Scientist: The target is trehalose 6-phosphate phosphatase from Magnetospirillum: MSRGRRSLALFLDIDGTLIDLAPKPHLVEVPGFLPPLLRELAERLDGALALVSGRALAEVDRLFPGLDTAAGSHGGEWRLDGTMRAGVAAIPELDALAAGAETLPGILVERKPMGVAMHYRDNPQLAGQVRALARRTIERADQSLRLIDGKSVVEVVPAGIDKGTAITRFMNAPAFMGRVPVYVGDDVTDECGFRAVNRLDGVSIRVGGTQGSAANRELSSPRAVRRWLKILHRQATGGNHAQS

The starting design is a 71-residue minibinder: DPDGFDQEELDLLVELAAERGDPKLLRFMKAIRDGDESVPFNETIENIIKFLEFFPDFEEELAELKRRRER

Structure prediction before any mutation:
């Protein structure tokens, strides 16, 4: 079997990868074809497909229902083969951070099971203040926390969880083991995922180019990602119908 | 569906593959265009990865080919 062709394991970020970023996280638009496309690809891959997102797992499931394996909260929440594996523990310092950030004008505070995201797109002048609040919280917390700088957002999450550890965990599961991992992401939080995939001799794809990234491949936009997935899907379904 | 491939785009993908001169990529793109179910899925995996190597910005290349046809 050493000469045989290998199958792939497909890992996909959501925001900025599968779908365009929206001004606020709840305003994202998911093209109607996309959730069924992912379910069909997961089936064709014998379950070796997972979403890996900073969103809470419940939000991942709302946007893309019917997938057996997914990771939310940057890997802090996850489900494997339909079985929930990680839950949520209260972190009082994050509750205090959220309450403090909610006093800031024009800042959208997203309270997540495993984190707090402070979106400053509507008031960019407060980016420094938002970042300072996050750092103070991290310094004061008994639990190890870390700061994630994203696109017009500062997020605080527990240290030691990230998308790379989620991918590595899934690759040790029977459905994924031995496959070539492919990860598609767009953001700094995806860099650990790219590195994890690269260590496994896989394919790491960054949306928007690879300059300054560990990713070894690229696609130009979320639309390009969706169309690339349609190419894979057309072959997986055998093309038994006219162009859809 | 703005994210679908119409027949012109499928024909253009075949044309792009032919320009690259890679016989396996060309056969793969023809199979995608024609809906050929005989291509093994593991061969599809190899070719979809190769697609990324040859066409990192395939949407710009498609747009350029469409512009040429309009002239």
């Amino acid at each position: 079997m050493s000469r045989g062709r290998r199958s792939l394991a497909l890992f996909l970020d959501i925001d900025g990868t599968l779908i365009d970023l929206a001004p606020k996280p709840h305003l994202v638009e998911v093209p109607g074809f996309l959730p069924p496309l992912l379910r069909e690809l997961a089936e064709r891959l014998d379950g070796a497909l997972a979403l890996v997102s900073g969103r809470a797992l419940a939000e991942v499931d709302r946007l893309f229902p019917g997938l057996d394996t997914a990771a939310g909260s940057h890997g802090g929440e996850w489900r494997l083969d339909g079985t929930m594996r990680a839950g949520v523990a209260a972190i009082p310092e994050l509750d205090a951070l959220a309450a403090g950030a909610e006093t800031l004008p024009g800042i959208l505070v997203e309270r997540k099971p495993m984190g707090v995201a402070m979106h400053y797109r509507d008031n960019p002048q407060l980016a420094g203040q938002v970042r300072a609040l996050a750092r103070r919280t991290i310094e004061r917390a008994d639990q190890s926390l870390r700061l994630i700088d994203g696109k017009s957002v500062v997020e605080v999450v527990p240290a030691g969880i990230d998308k790379g550890t989620a991918i590595t965990r899934f690759m040790n599961a029977p459905a994924f083991m031995g496959r070539v991992p492919v990860y598609v992401g767009d953001d700094v939080t995806d860099e650990c995922g790219f590195r994890a995939v690269n260590r496994l001799d896989g394919v790491s794809i960054r949306v928007g180019g690879t300059q300054g990234s560990a990713a070894n491949r690229e696609l130009s936009s979320p639309r390009a990602v969706r169309r690339w997935l349609k190419i894979l899907h057309r072959q997986a379904t055998g093309g038994n119908h006219a162009q859809s | 569906d703005p994210d679908g491939f119409d027949q012109e785009e499928l024909d253009l993908l075949v044309e792009l593959a032919a320009e690259r001169g890679d016989p396996k990529l060309l056969r793969f793109m023809k199979a995608i265009r024609d809906g050929d179910e005989s291509v093994p899925f593991n061969e599809t995996i190899e070719n979809i990865i190769k697609f990324l190597e040859f066409f990192p910005d395939f949407e710009e290349e498609l747009a350029e080919l469409k512009r040429r046809r309009e002239r």

How does it sit?

Colleague: The structures are predicted, and every judgment of binding is computed from their interfaces rather than measured. The binder's third helix lays Ile48, Phe51 and Leu52 against a hydrophobic patch around target Trp228. Binder Phe5, Phe28 and Ile32 gather around target Ile231, while acidic binder residues pair with target Arg217, Arg223, Arg226, Arg227 and Lys230.

Scientist: Binder Glu9, in helix 1, forms a salt bridge with target Arg227. What does Glu9→Trp do?

Colleague: Predicted affinity falls sharply, and the binder has no reliable placement. A bulky, neutral indole probably cannot replace the charge pair.

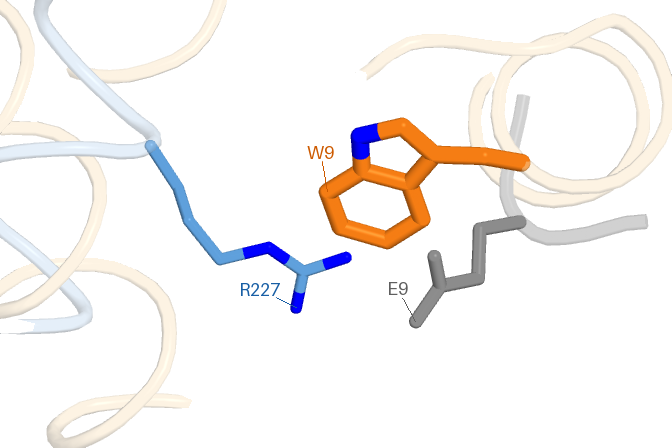
Glu9→Trp beside target Arg227, with the old side chain gray, the new one orange and the target blue. Only one of the repeated predictions is pictured each time, with dashes for its possible hydrogen bonds; the discussion ignores those that don't recur across predictions.

Scientist: And Glu9→Tyr, at the same salt bridge?

Colleague: That variant is also far inferior by the score, with no dependable pose. Both aromatics remove the carboxylate, suggesting that the negative charge matters.

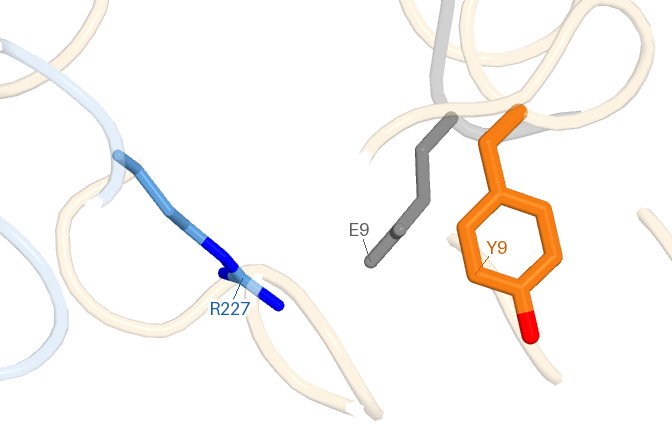
Glu9→Tyr beside target Arg227.

Scientist: What about Gly35→Tyr, where a binder loop grazes target Gly238?

Colleague: It is a much poorer predicted binder, and its position is uncertain. The contacts don't explain this, though the loop may need glycine's flexibility.

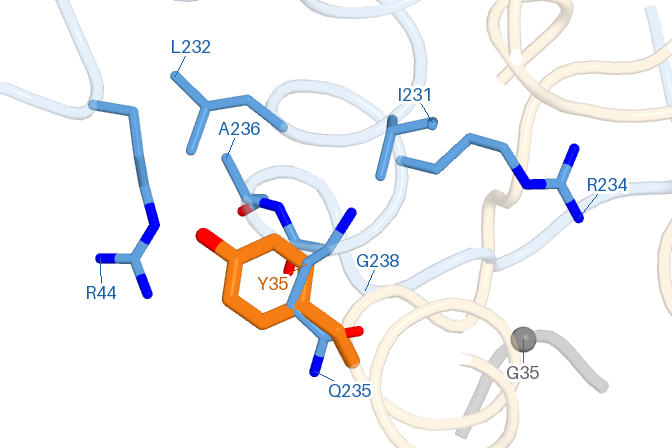
Gly35→Tyr with target Arg234, Gln235 and Gly238.

Scientist: Binder Phe28, in helix 2, rests on target Ile231. How does Phe28→Lys fare?

Colleague: It is predicted to bind far more weakly. No convincing complex emerges, perhaps because a charge is costly beside that hydrophobic side chain.

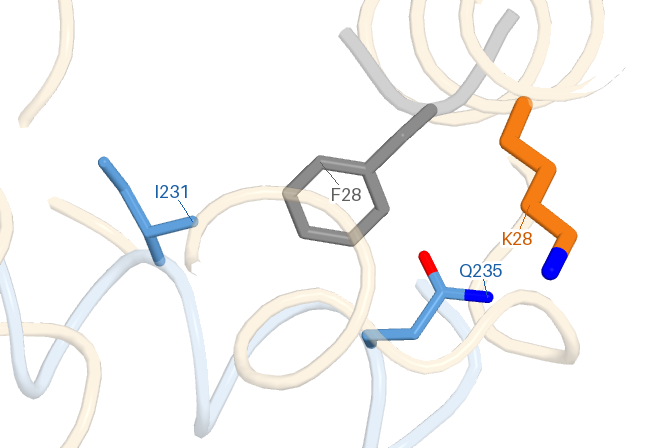
Phe28→Lys with target Ile231 and Gln235.

Scientist: And Phe5→Tyr, in the N-terminal loop, where the ring lies against target Arg227 and Ile231?

Colleague: Predicted affinity falls steeply, leaving the pose unresolved. The added hydroxyl may be hard to accommodate where the ring sits.

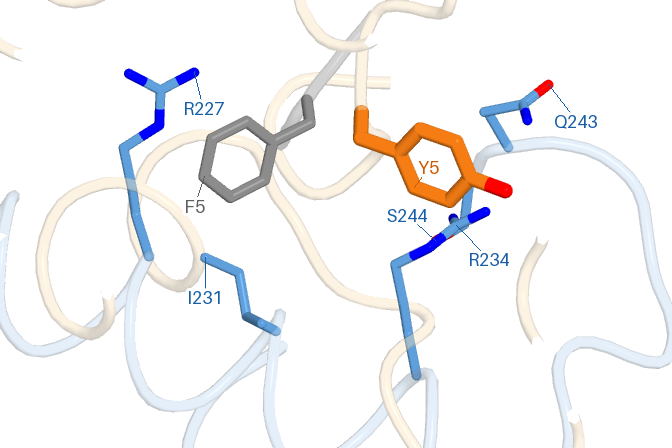
Phe5→Tyr with target Arg227, Ile231 and Arg234.

Scientist: Binder Glu59, in helix 3, pairs with target Arg223 and Arg227, touches target Ala224 and hydrogen-bonds to its backbone. What follows from Glu59→Tyr?

Colleague: It is a poorer predicted binder. Tyrosine leans on target Arg227, which apparently doesn't repay the lost salt bridges and hydrogen bond.

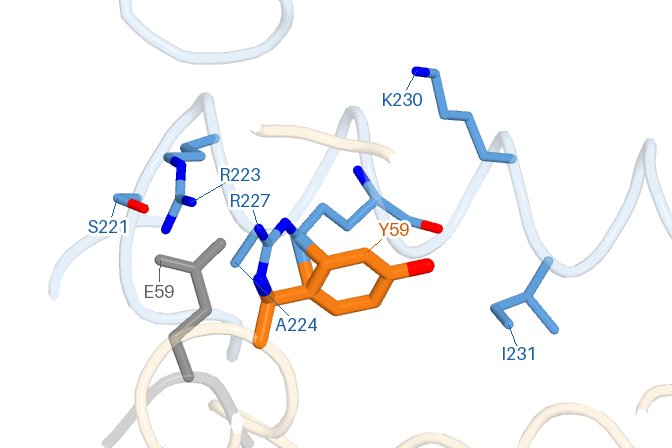
Glu59→Tyr with target Arg223, Ala224 and Arg227.

Scientist: And Asp3→Trp? That loop aspartate bridges to target Arg223 and Arg226, meets target Phe33, and bonds through its backbone to target Arg227.

Colleague: The variant is inferior by the score. The binder shifts, and tryptophan lies against target Lys230 instead. Losing an acid among these arginines is the likely cost.

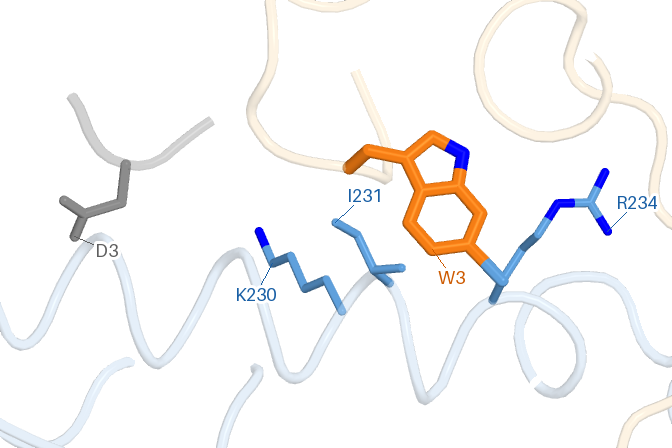
Asp3→Trp with target Lys230, Ile231 and Arg234.

Scientist: Back at the ring touching target Arg227 and Ile231, what does Phe5→Gln do?

Colleague: It is predicted to bind more weakly. Glutamine finds no lasting contact, and binder Asp3 loses its salt bridge to target Arg223. Together with the tyrosine result, this suggests a preference for a nonpolar ring.

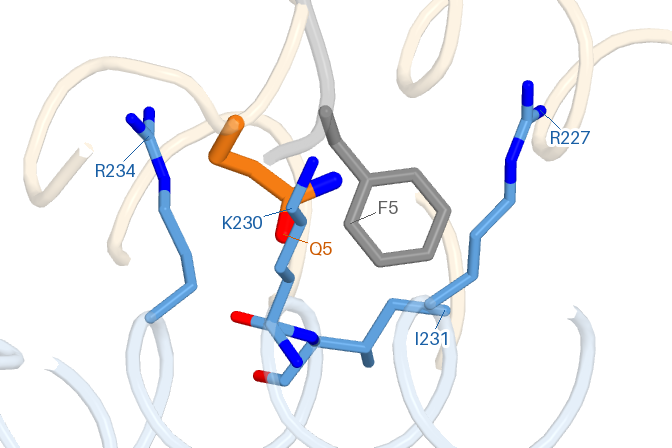
Phe5→Gln with target Arg227, Lys230 and Ile231.

Scientist: Binder Phe41, in a loop, nestles against target Arg44, Leu45 and Leu232. What about Phe41→Asn?

Colleague: Predicted affinity falls a long way, with no trustworthy pose. Small, polar asparagine presumably cannot cover those leucines.

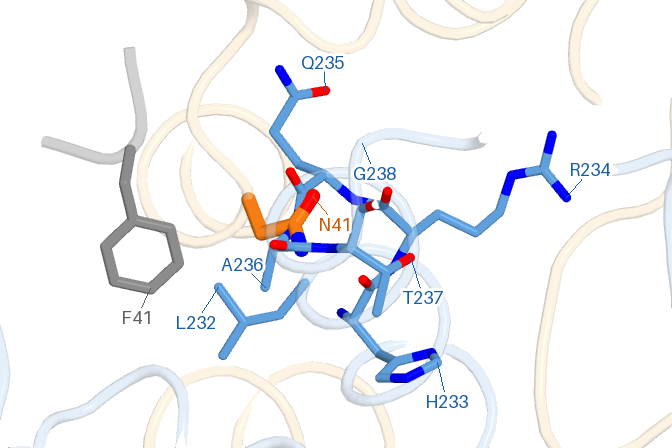
Phe41→Asn with target Leu232, His233 and Gln235.

Scientist: And Arg33→Leu, at a helix 2 position that only brushes target Arg234?

Colleague: By the score it is far inferior, and its placement is unclear. So slight a contact doesn't account for the loss.

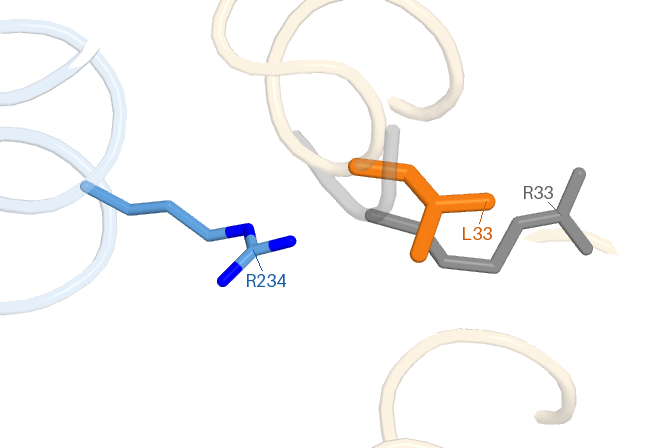
Arg33→Leu beside target Arg234.

Scientist: Binder Glu43, in the loop before helix 3, hardly reaches target Arg5. How does Glu43→Asn compare?

Colleague: It is a much poorer predicted binder, without a settled pose. Again, the contacts offer no clear reason.

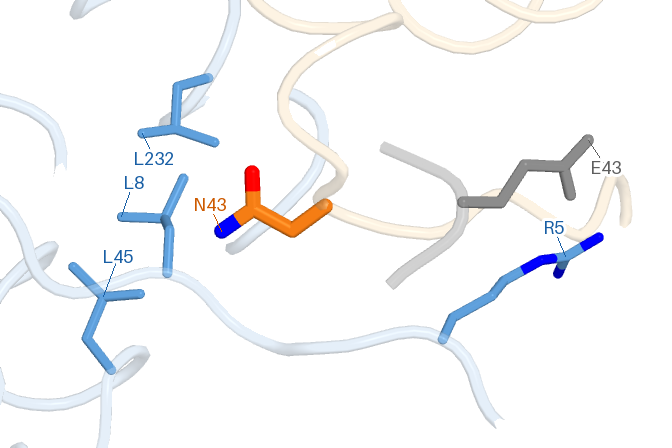
Glu43→Asn with target Arg5, Leu8, Leu45 and Leu232.

Scientist: Binder Ile32, in helix 2, touches target Ile231 and Arg234, and its backbone hydrogen-bonds to the latter. What does Ile32→Phe do?

Colleague: Predicted affinity rises, and this becomes the parent sequence. The ring meets target Lys230, Ile231 and Arg234, and the pose shifts, bringing binder Phe28 against that arginine too. The larger nonpolar surface may fit this target helix better.

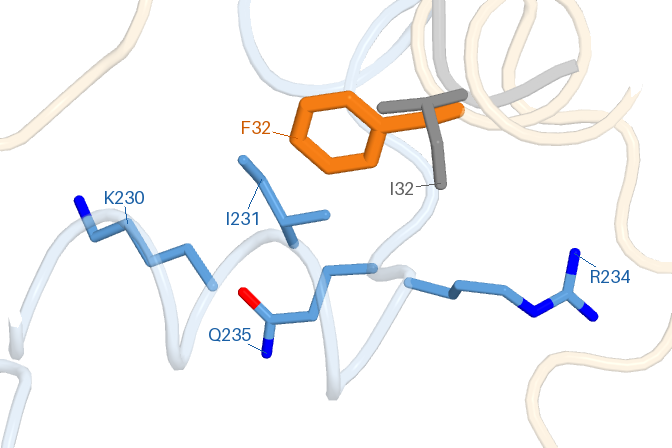
Ile32→Phe with target Lys230, Ile231 and Arg234.

Scientist: In this parent sequence, binder Glu43 has no consistent target contact. What about Glu43→His?

Colleague: It is predicted to bind more tightly and is carried forward. Histidine sits against target Leu8 and Leu45, pairs backbone to backbone with that Leu8, and hydrogen-bonds to the backbone of target Leu232. Binder Phe55 also gains contact with target Trp228. A ring that both packs and hydrogen-bonds may offer what glutamate and asparagine lack, although asparagine appears in a different parent sequence.

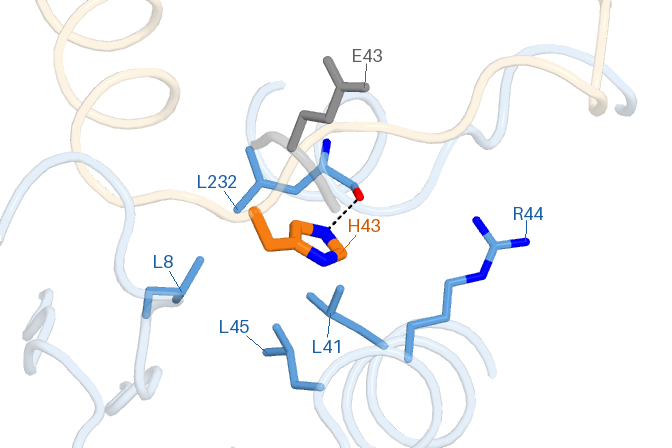
Glu43→His with target Leu8, Leu45 and Leu232.

Scientist: And Pro56→Gln, where helix 3 skims target Glu218?

Colleague: This variant is superior by the score and becomes the parent sequence. Glutamine hydrogen-bonds to the backbone of target Glu218, and binder His43 now reaches target Leu41. The new bond probably helps, and removing proline may also steady the helix.

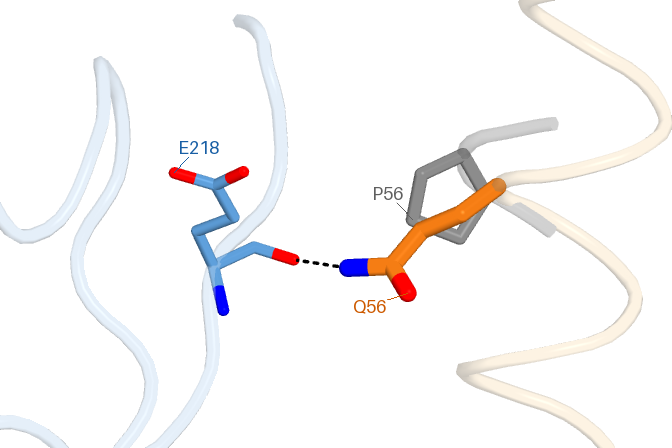
Pro56→Gln beside target Glu218.

Scientist: Binder Phe28 now contacts target Ile231 and Arg234. What happens with Phe28→Ile?

Colleague: Predicted affinity is about the same, so the parent sequence stays. Isoleucine makes no persistent target contact, suggesting that the ring is dispensable here. Lysine's earlier penalty may reflect its charge or the different parent sequence.

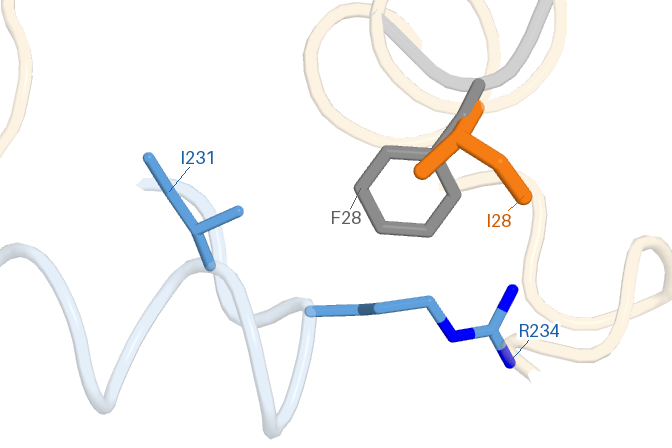
Phe28→Ile with target Ile231 and Arg234.

Scientist: And Phe32→Met? In the current parent sequence, that ring rests only on target Ile231.

Colleague: The two are comparable by the score, and phenylalanine stays. Methionine touches target Ile231 and Arg234, so a long nonpolar side chain seems to serve equally well.

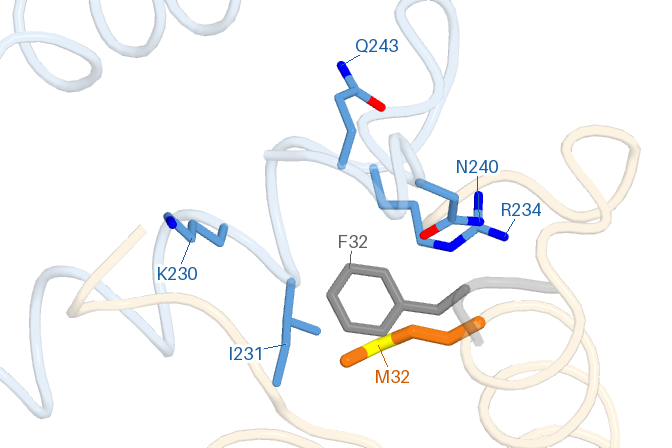
Phe32→Met with target Lys230, Ile231 and Arg234.

Scientist: Binder Asp36, in a loop, has marginal contact with target Arg234. What does Asp36→Gly do?

Colleague: Predicted binding is essentially unchanged, and the mutation isn't kept. Glycine only grazes target Arg234 and Ala236, so this position probably contributes little.

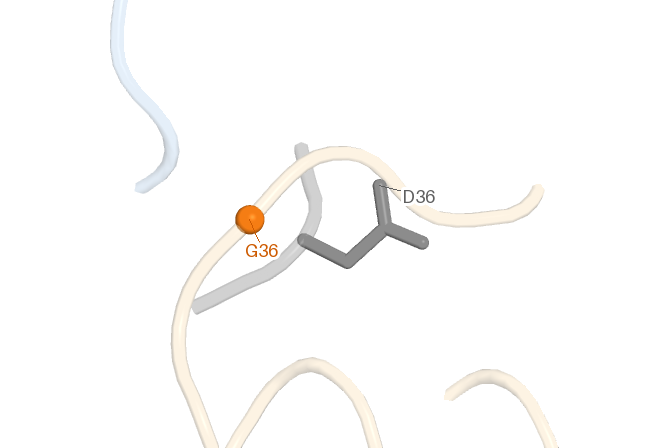
Asp36→Gly, with no target residue near enough to draw.

Scientist: What about Glu37→Phe? That loop glutamate lightly touches target Arg234 through Thr237, and target Asn240.

Colleague: It is predicted to bind about as tightly, leaving the parent sequence in place. Phenylalanine lies on target Arg234 and makes a backbone hydrogen bond with target Ala236, but binder His43 loses its packing against target Leu8. Gains and losses may cancel.

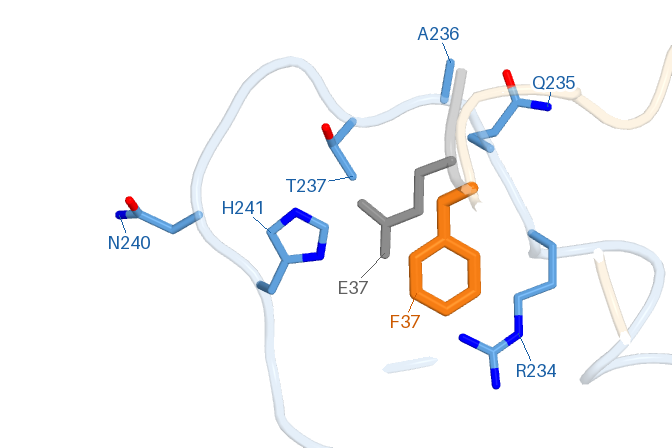
Glu37→Phe with target Arg234, Gln235 and Ala236.

Scientist: Which design comes out best overall?

Colleague: Ile32→Phe/Glu43→His/Pro56→Gln, a far better predicted binder than the start, with a confidently modelled interface: DPDGFDQEELDLLVELAAERGDPKLLRFMKAFRDGDESVPFNHTIENIIKFLEFFQDFEEELAELKRRRER

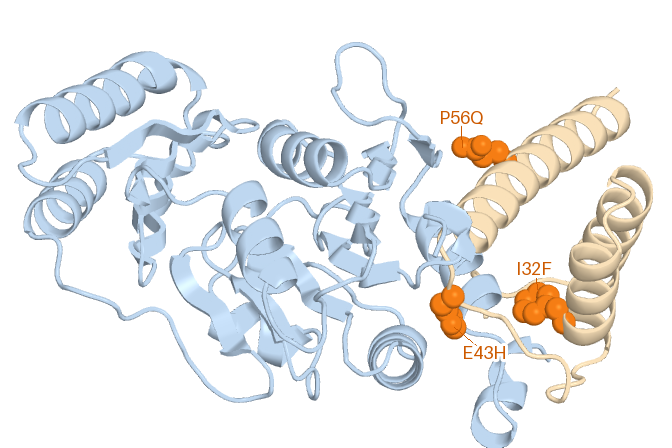
The final complex, with the target pale blue, the binder pale orange and the mutated side chains as orange spheres.

Scientist: So what does this target want from a binder?

Colleague: The predictions favor a hydrophobic center bordered by acids. Binder Ile48, Leu52 and Phe55 cover target Trp228, while binder Phe5, Phe32 and Phe51 cover target Ile231. No variant tests those helix 3 residues, but position 5 prefers phenylalanine, and position 32 accepts phenylalanine or methionine.

Acids are favored at binder positions 3 and 9, facing target Arg223, Arg226 and Arg227. Glutamate also beats tyrosine at binder position 59, although in the final model it hydrogen-bonds to target Ser220 instead of pairing with arginines. Histidine at binder position 43 and glutamine at 56 add hydrogen bonds to the target's backbone, with histidine also fitting among its leucines.

The predictions argue against trading those acids for aromatics, adding polarity at binder positions 5 or 41, or putting lysine at 28. Binder positions 36 and 37 tolerate the mutations tried, but sparse contact doesn't make a position safe to change: Gly35→Tyr, Arg33→Leu and Glu43→Asn all sharply lower predicted affinity.